The target is the ferredoxin subunit of a biphenyl dioxygenase system from Pseudomonadota, a small electron-carrying protein; the sequence used may be one domain of it. The site is mostly loops, with some strand residues, and is rich in acidic side chains.

Target sequence: MSDWVDVAAIGDFPAGAVRSVEVDGAQVAVFNVDGTCYAIEDICPHDGGILTGGVVEGDVVVCPRHGARFCIRTGKVLAPPAYEDVVAFPVRIEAGVVQVRDDRWD

The starting design is a 77-residue minibinder: SMAKKVSRLAAEYLKKRFPEYALQIRVIPKKLLVDEENGIYIFIGEAQVARRWFRIVLRYNERKDEVESVELVEIPR

Modelled complex:
Amino acid sequence: MSDWVDVAAIGDFPAGAVRSVEVDGAQVAVFNVDGTCYAIEDICPHDGGILTGGVVEGDVVVCPRHGARFCIRTGKVLAPPAYEDVVAFPVRIEAGVVQVRDDRWD
Amino acid sequence: SMAKKVSRLAAEYLKKRFPEYALQIRVIPKKLLVDEENGIYIFIGEAQVARRWFRIVLRYNERKDEVESVELVEIPR
């Protein structure tokens, strides 16, 4: 049985698109960066701010609350005031649907 | 899987406990203790609620489909 959660049909999720989805109780931001989809936790470790809605500069998302920066591809923190990474989750396209999975219990 | 279900239950509990911060909650699973014979699952993790951090221990009874207890202890971060 697949643990993959549907995010969007790929035709509805073009380059530059962003969507937040709940995966097993985690809030996950999914990004299409130049045709490749990535997923990271949507919650900034600084203050719990939501990362979706922040400015995207290439493969970097900027938290809209206080400007912490994260690599969309890896979840790595790149700039204060956050000092911890967020979790990156696997993404795939299956039968034309972008999907994400919580792999933390693998 | 039950690990994923109890992770969801932990998040749901926290959203109800802290409704003003429902969109600022992050649950970090650490361990699941399993007694399959009795259908008891103990979720152990950490939780972020805005700027506050907690250790969370949640006991789930599969036979009753019931969260029987949740312990939250605020931790420094």
């Amino acid at each position: 049985m697949s643990d993959w959660v549907d995010v969007a049909a790929i035709g509805d999720f073009p380059a530059g698109a962003v969507r937040s989805v709940e995966v097993d109780g985690a809030q996950v931001a999914v990004f299409n960066v130049d045709g490749t989809c990535y997923a990271i936790e949507d919650i900034c470790p600084h203050d719990g701010g939501i990362l979706t809605g922040g400015v995207v500069e290439g493969d970097v998302v900027v938290c809209p609350r206080h400007g912490a920066r994260f690599c969309i591809r890896t979840g790595k923190v790149l700039a204060p005031p956050a000092y911890e990474d967020v979790v990156a989750f696997p993404v795939r396209i299956e039968a034309g649907v972008v999907q994400v999975r919580d792999d933390r219990w693998d | 899987s039950m690990a994923k279900k109890v992770s969801r239950l932990a998040a749901e509990y926290l959203k109800k406990r802290f409704p003003e911060y429902a969109l600022q909650i992050r649950v970090i699973p650490k361990k699941l203790l399993v007694d399959e014979e009795n259908g008891i699952y103990i979720f152990i993790g950490e939780a972020q609620v805005a700027r506050r951090w907690f250790r969370i221990v949640l006991r789930y009874n599969e036979r009753k489909d019931e969260v029987e207890s949740v312990e939250l202890v605020e931790i420094p971060r």

The binder's first helix lies along the target's E22, D24 and G25, and its first two strands reach the target's loop from I43 to G48. Both parts meet the target's W105. All structures and outcomes here are computed rather than measured, with each edit's effect inferred from how a predictive model rates the interface. Every design is compared with the parent sequence, meaning the best one so far, and edits always name binder residues.

The first design combines S7Q and A11S in the first helix, where S7 hydrogen-bonds to the target's W105 and A11 rests against the target's G25. It comes out ahead in the prediction and becomes the parent sequence. Q7 keeps the bond to W105 and also reaches the target's D102 and D24 backbone, while S11 bonds to the G25 backbone. The added hydrogen bonds probably outweigh one lost by the binder's Q24, but this comparison cannot divide the credit between the edits.

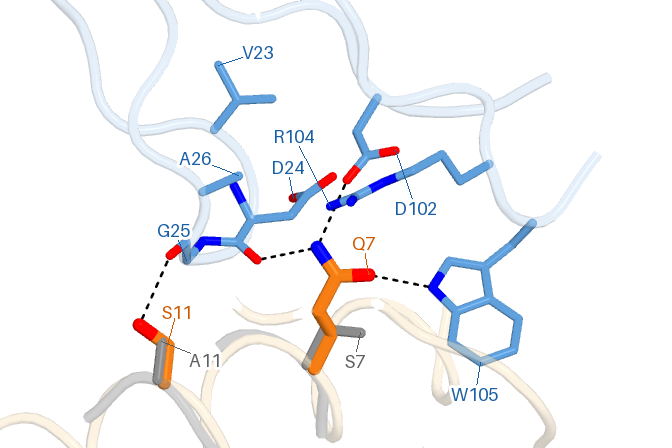
S7Q and A11S near the target's D24, G25, D102 and W105, with old side chains in gray, new ones in orange and target residues in blue. These views use one predicted model apiece and draw its polar contacts as dashes; only those that persist from model to model count as bonds in the text.

Next come S11R and Q24I. S11 sits against the target's G25, and Q24, in a binder loop, touches the target's G48. The design falls far behind in the prediction, and the model cannot place the binder reliably. Arginine may be too bulky so near the target's backbone, or isoleucine may suit the loop badly; either edit could be responsible.

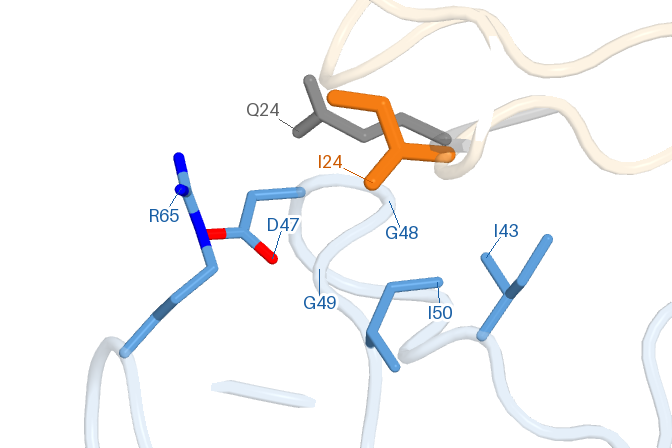
Q24I near the target's D47, G48 and I50.

Q7S restores serine where glutamine bonds to the target's D24, D102 and W105, leaving S11 in place. This is a poorer predicted binder. Serine reaches only W105, although the binder's Q24 regains its bond to the target's D47 backbone. The comparison isolates Q7, whose longer reach appears to matter.

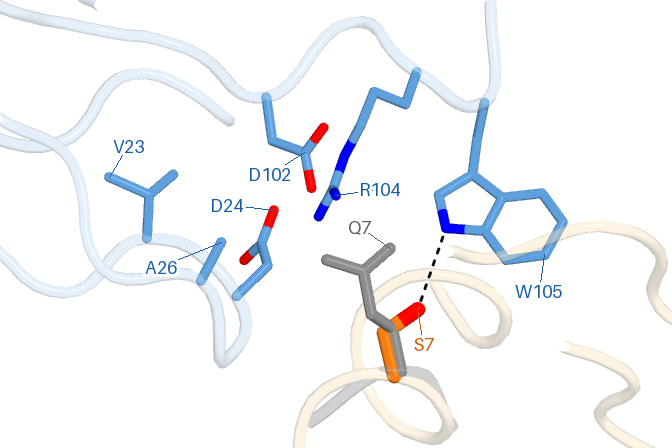
Q7S beside the target's D24, D102 and W105.

Farther along the helix, K15E replaces a lysine that forms a salt bridge with the target's E22. The modelled interface deteriorates sharply. Glutamate finds no lasting partner, and reversing the charge probably turns attraction into repulsion.

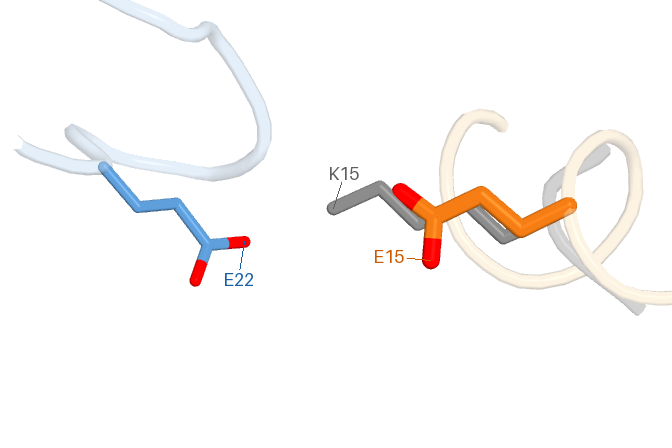
K15E opposite the target's E22.

P29L changes a proline in the first strand that nestles against the target's R104 and W105. The result is a much poorer predicted binder, with no dependable docking arrangement. Leucine may not fit the space, and it also lacks the ring that restrains proline's backbone.

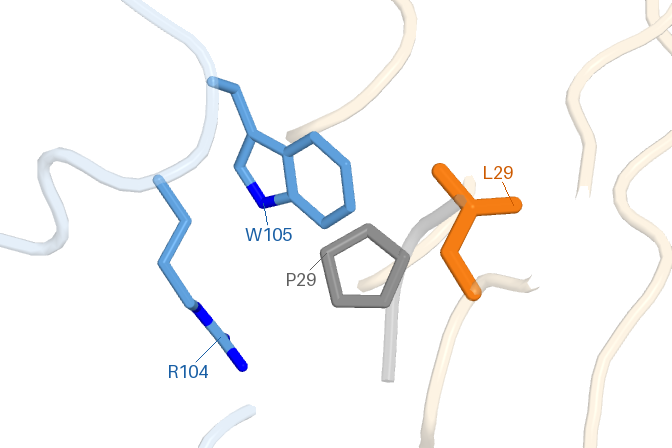
P29L beside the target's R104 and W105.

Q7H is paired with W53F. Q7 bonds to the target's D24, D102 and W105, whereas W53, in the third strand, only grazes the target's P45 and E84. The pair comes out far behind in the prediction. H7 bonds to and lies against W105 but misses the other partners, and F53 just brushes P45. The binder's R8 also loses its salt bridge, S11 its hydrogen bond and L23 its contact with the target's I50. A disturbed helix is plausible, though W53F may contribute.

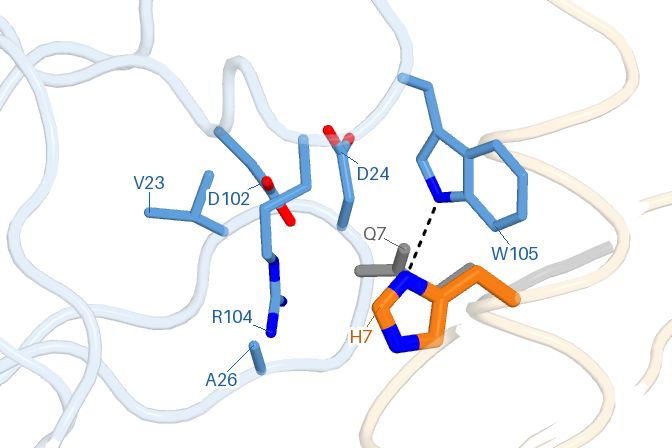
Q7H among the target's D24, D102 and W105.

P29A puts a small side chain where proline meets the target's R104 and W105. The modelled interface deteriorates. Alanine touches only W105, the backbone hydrogen bond from the binder's V27 to R104 disappears, and contacts shift in the binder's preceding loop. Since a small replacement also does worse, proline's particular shape or rigidity probably helps position the strand.

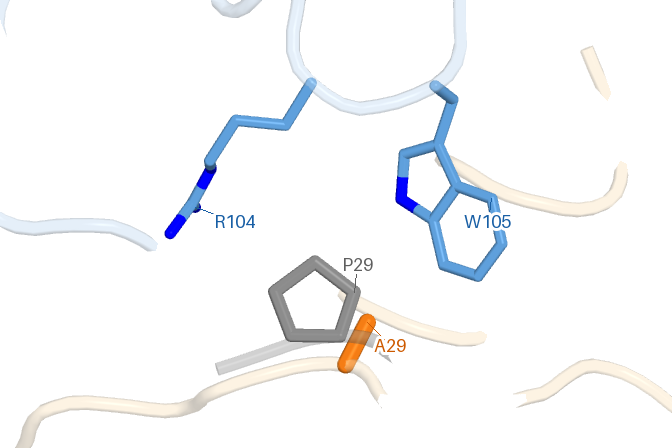
P29A next to the target's R104 and W105.

In the second strand, Q48I replaces a glutamine that lies against the target's P45 and hydrogen-bonds to the backbone of C44 and P45. It is a far poorer predicted binder. Isoleucine makes no persistent contact, and the binder's R26 loses touch with the target's E84 and some packing against E41. New contacts from the binder's R51 and W53 evidently do not compensate. The likely problem is that a hydrocarbon side chain cannot satisfy exposed backbone groups.

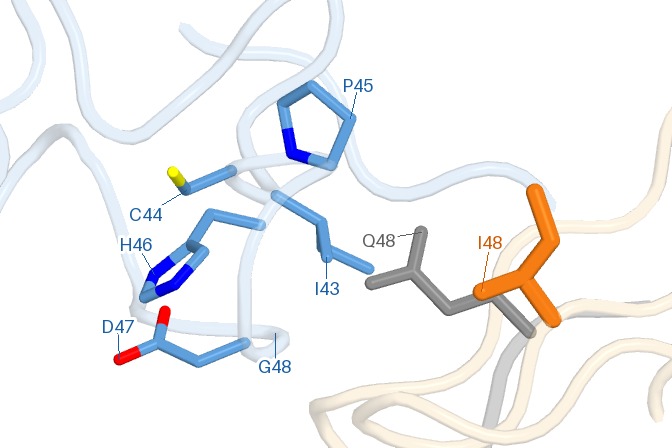
Q48I facing the target's C44, P45 and H46.

Q48V tries a smaller branched residue in place of the same glutamine, the partner of the target's C44 and P45. This design comes out behind in the prediction, though less severely. Valine also fails to engage the target, and the binder's L23 and R26 lose some packing. Both substitutions point to a need for hydrogen bonding here, but the contacts do not explain why valine costs less.

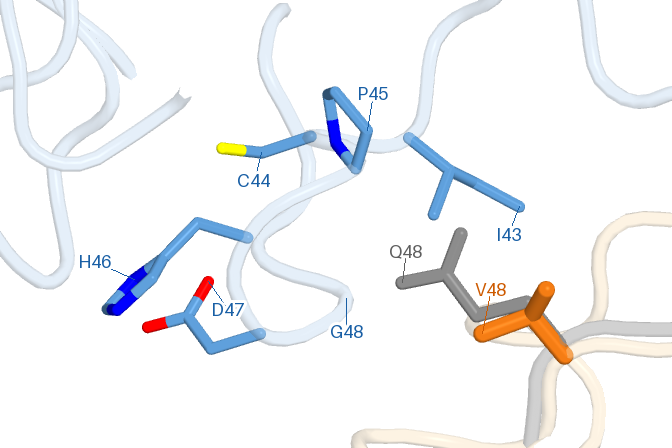
Q48V facing the target's C44, P45 and H46.

L32M edits a first-strand leucine that leans on the target's W105. The modelled interface is essentially unchanged, and the parent sequence stays. Methionine makes the same contact, suggesting that either hydrophobic side chain can cover this part of the tryptophan.

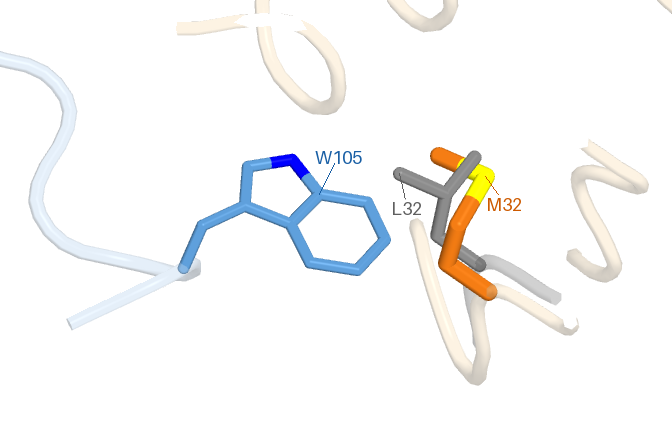
L32M beside the target's W105.

R26H alters a first-strand arginine that lies across the target's E41 and I43 and forms salt bridges with E41 and E84. The design lands far behind in the prediction. Histidine still touches E41 and I43 and hydrogen-bonds to E41, but the salt bridges vanish, as does the backbone bond from the binder's V27. Shorter and mostly neutral, histidine is probably a weak match for this acidic patch.

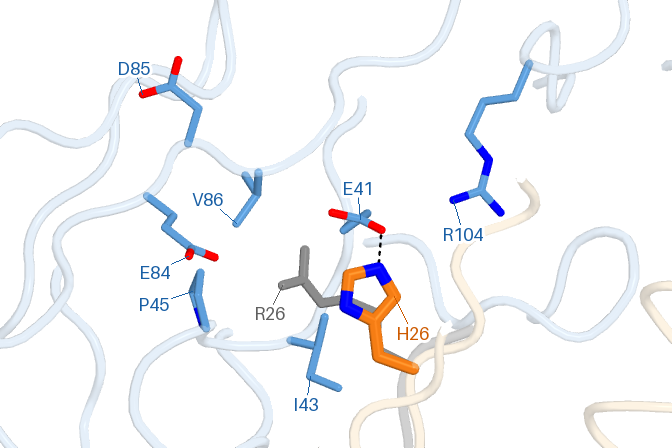
R26H among the target's E41, I43 and E84.

I28E introduces an acid in the same strand, where isoleucine only skims the target's R104. It comes out about level in the prediction and is not carried forward. E28 sits near the target's like-charged E84, and the binder's R26 loses its salt bridge to that residue, while the binder's Q24 gains a bond to the target's D47 backbone. These changes may offset each other, or the bridge to E84 may matter little.

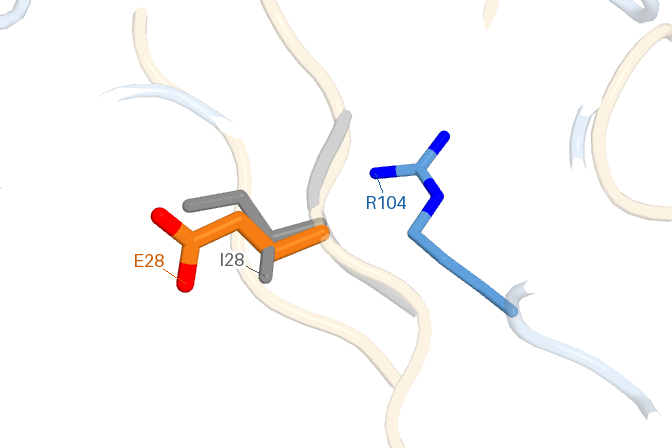
I28E near the target's R104.

R26P substitutes proline for the arginine that meets the target's E41, I43 and E84. The modelled interface deteriorates greatly, and the binder's placement becomes uncertain. Proline removes the positive charge and may also distort the strand.

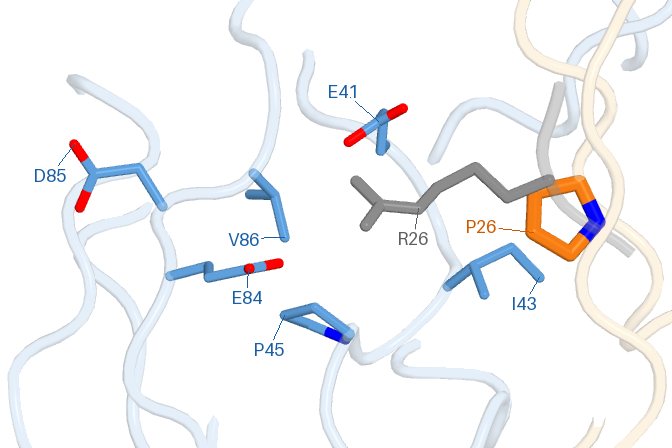
R26P near the target's E41, I43 and E84.

A3M and R26I come together, changing a helix alanine that touches the target's W105 and, again, the arginine paired with the target's E41 and E84. This is a much poorer predicted binder, for which the model settles on no trustworthy arrangement. Loss of the charge would fit the other results at position 26, but methionine could also crowd W105.

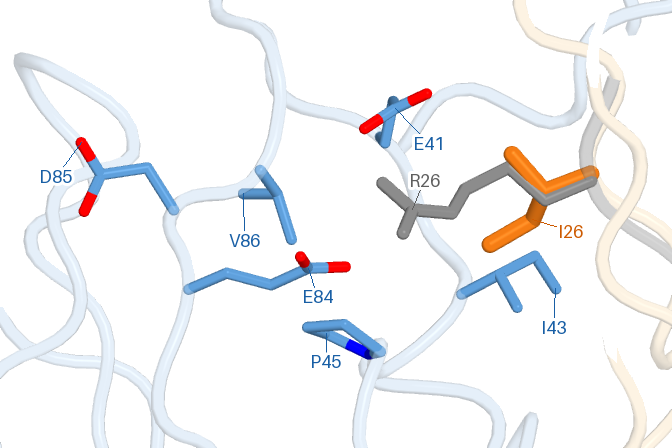
R26I near the target's E41, I43 and E84, with the variant laid onto the earlier design's pose.

Q24N shortens the binder's loop glutamine, which rests against the target's G48. The modelled interface improves, and this design becomes the parent sequence. Asparagine keeps that contact and adds a hydrogen bond to the G48 backbone, although the binder's L23 leaves the target's I50. The shorter side chain probably places its amide at a better distance from the backbone.

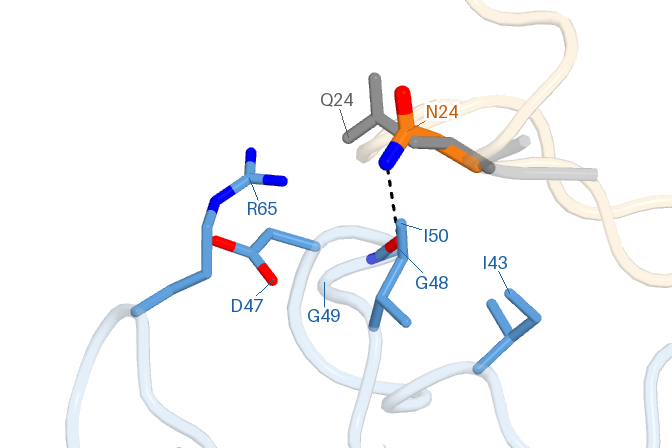
Q24N beside the target's D47, G48 and I50.

K15S puts a small neutral residue in place of the lysine paired with the target's E22. It comes out behind in the prediction. Serine has no stable contact with the target. The penalty is milder than glutamate's was against the earlier parent sequence, as expected if removing an attraction costs less than reversing it.

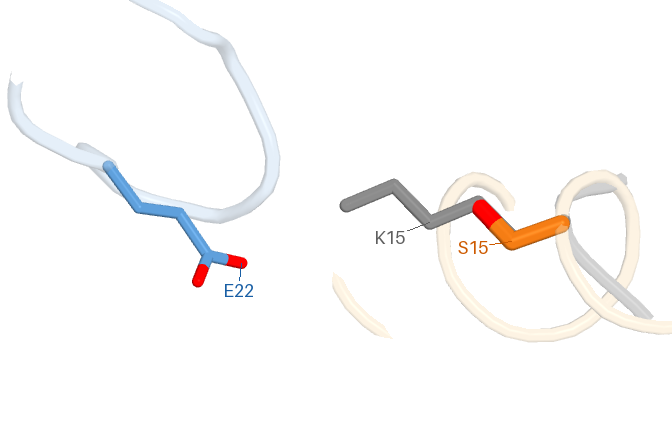
K15S opposite the target's E22.

Q7A and R8K change neighboring helix residues: Q7 bonds to the target's D24, D102 and W105, and R8 lies against D24. The modelled interface deteriorates markedly. Alanine scarcely reaches D24 and W105, while lysine touches D24 and G25. Elsewhere, the binder's L23 regains the target's I50, and the binder's R51 loses its bond to the target's H46. Losing glutamine's hydrogen bonds is a likely cause, given Q7S, but the effect of R8K cannot be separated.

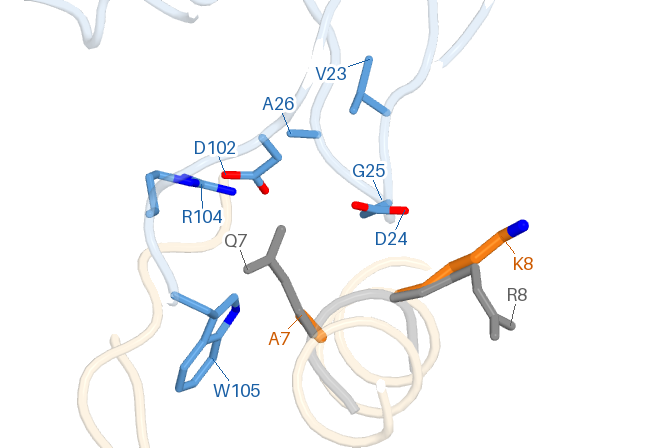
Q7A and R8K near the target's D24, G25, D102 and W105.

P29N places a polar amide where proline fits against the target's R104 and W105. The design is a far poorer predicted binder. Like alanine, asparagine touches only W105. With larger, smaller and polar replacements all faring worse, the proline ring itself seems to suit this spot.

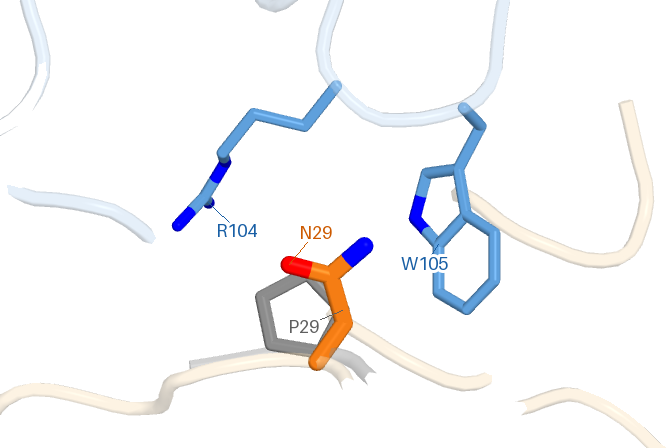
P29N beside the target's R104 and W105.

The best design overall carries S7Q, A11S and Q24N. It comes out far ahead of the starting design in the prediction, and its interface is modelled with confidence.

Final sequence: SMAKKVQRLASEYLKKRFPEYALNIRVIPKKLLVDEENGIYIFIGEAQVARRWFRIVLRYNERKDEVESVELVEIPR

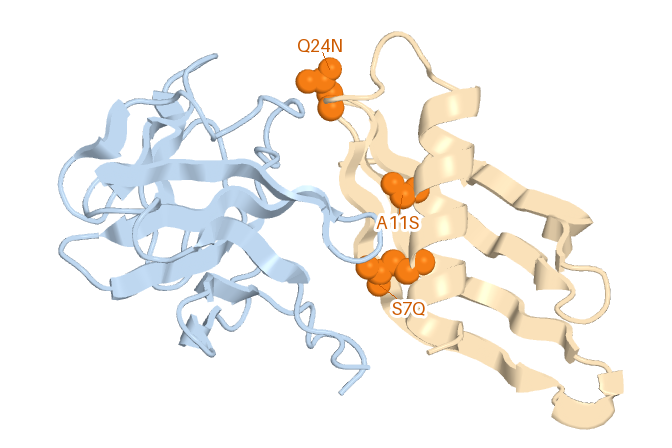
The whole final complex, with the target in pale blue, the binder in pale orange and side chains that differ from the start as orange spheres.

For this target, the predictions favor polar side chains of the right length to bond with exposed backbone. On the binder, that means glutamine at 7 for the target's D24 backbone and nearby D102 and W105, asparagine at 24 for the target's G48, and glutamine at 48 for the target's C44 and P45. Serine at binder position 11 fits this pattern at the target's G25, though its own contribution is untested. The predictions also favor long, positive side chains opposite the acids: lysine at 15 for the target's E22, and arginine at 26 for the target's E41. Around the target's W105 they favor nonpolar cover, with proline at binder position 29 and either leucine or methionine at 32. The changes they argue against are shortening the binder's Q7, removing the positive charge at 15 or 26, placing an acid at 15, putting a branched hydrophobic residue at 48, and replacing P29.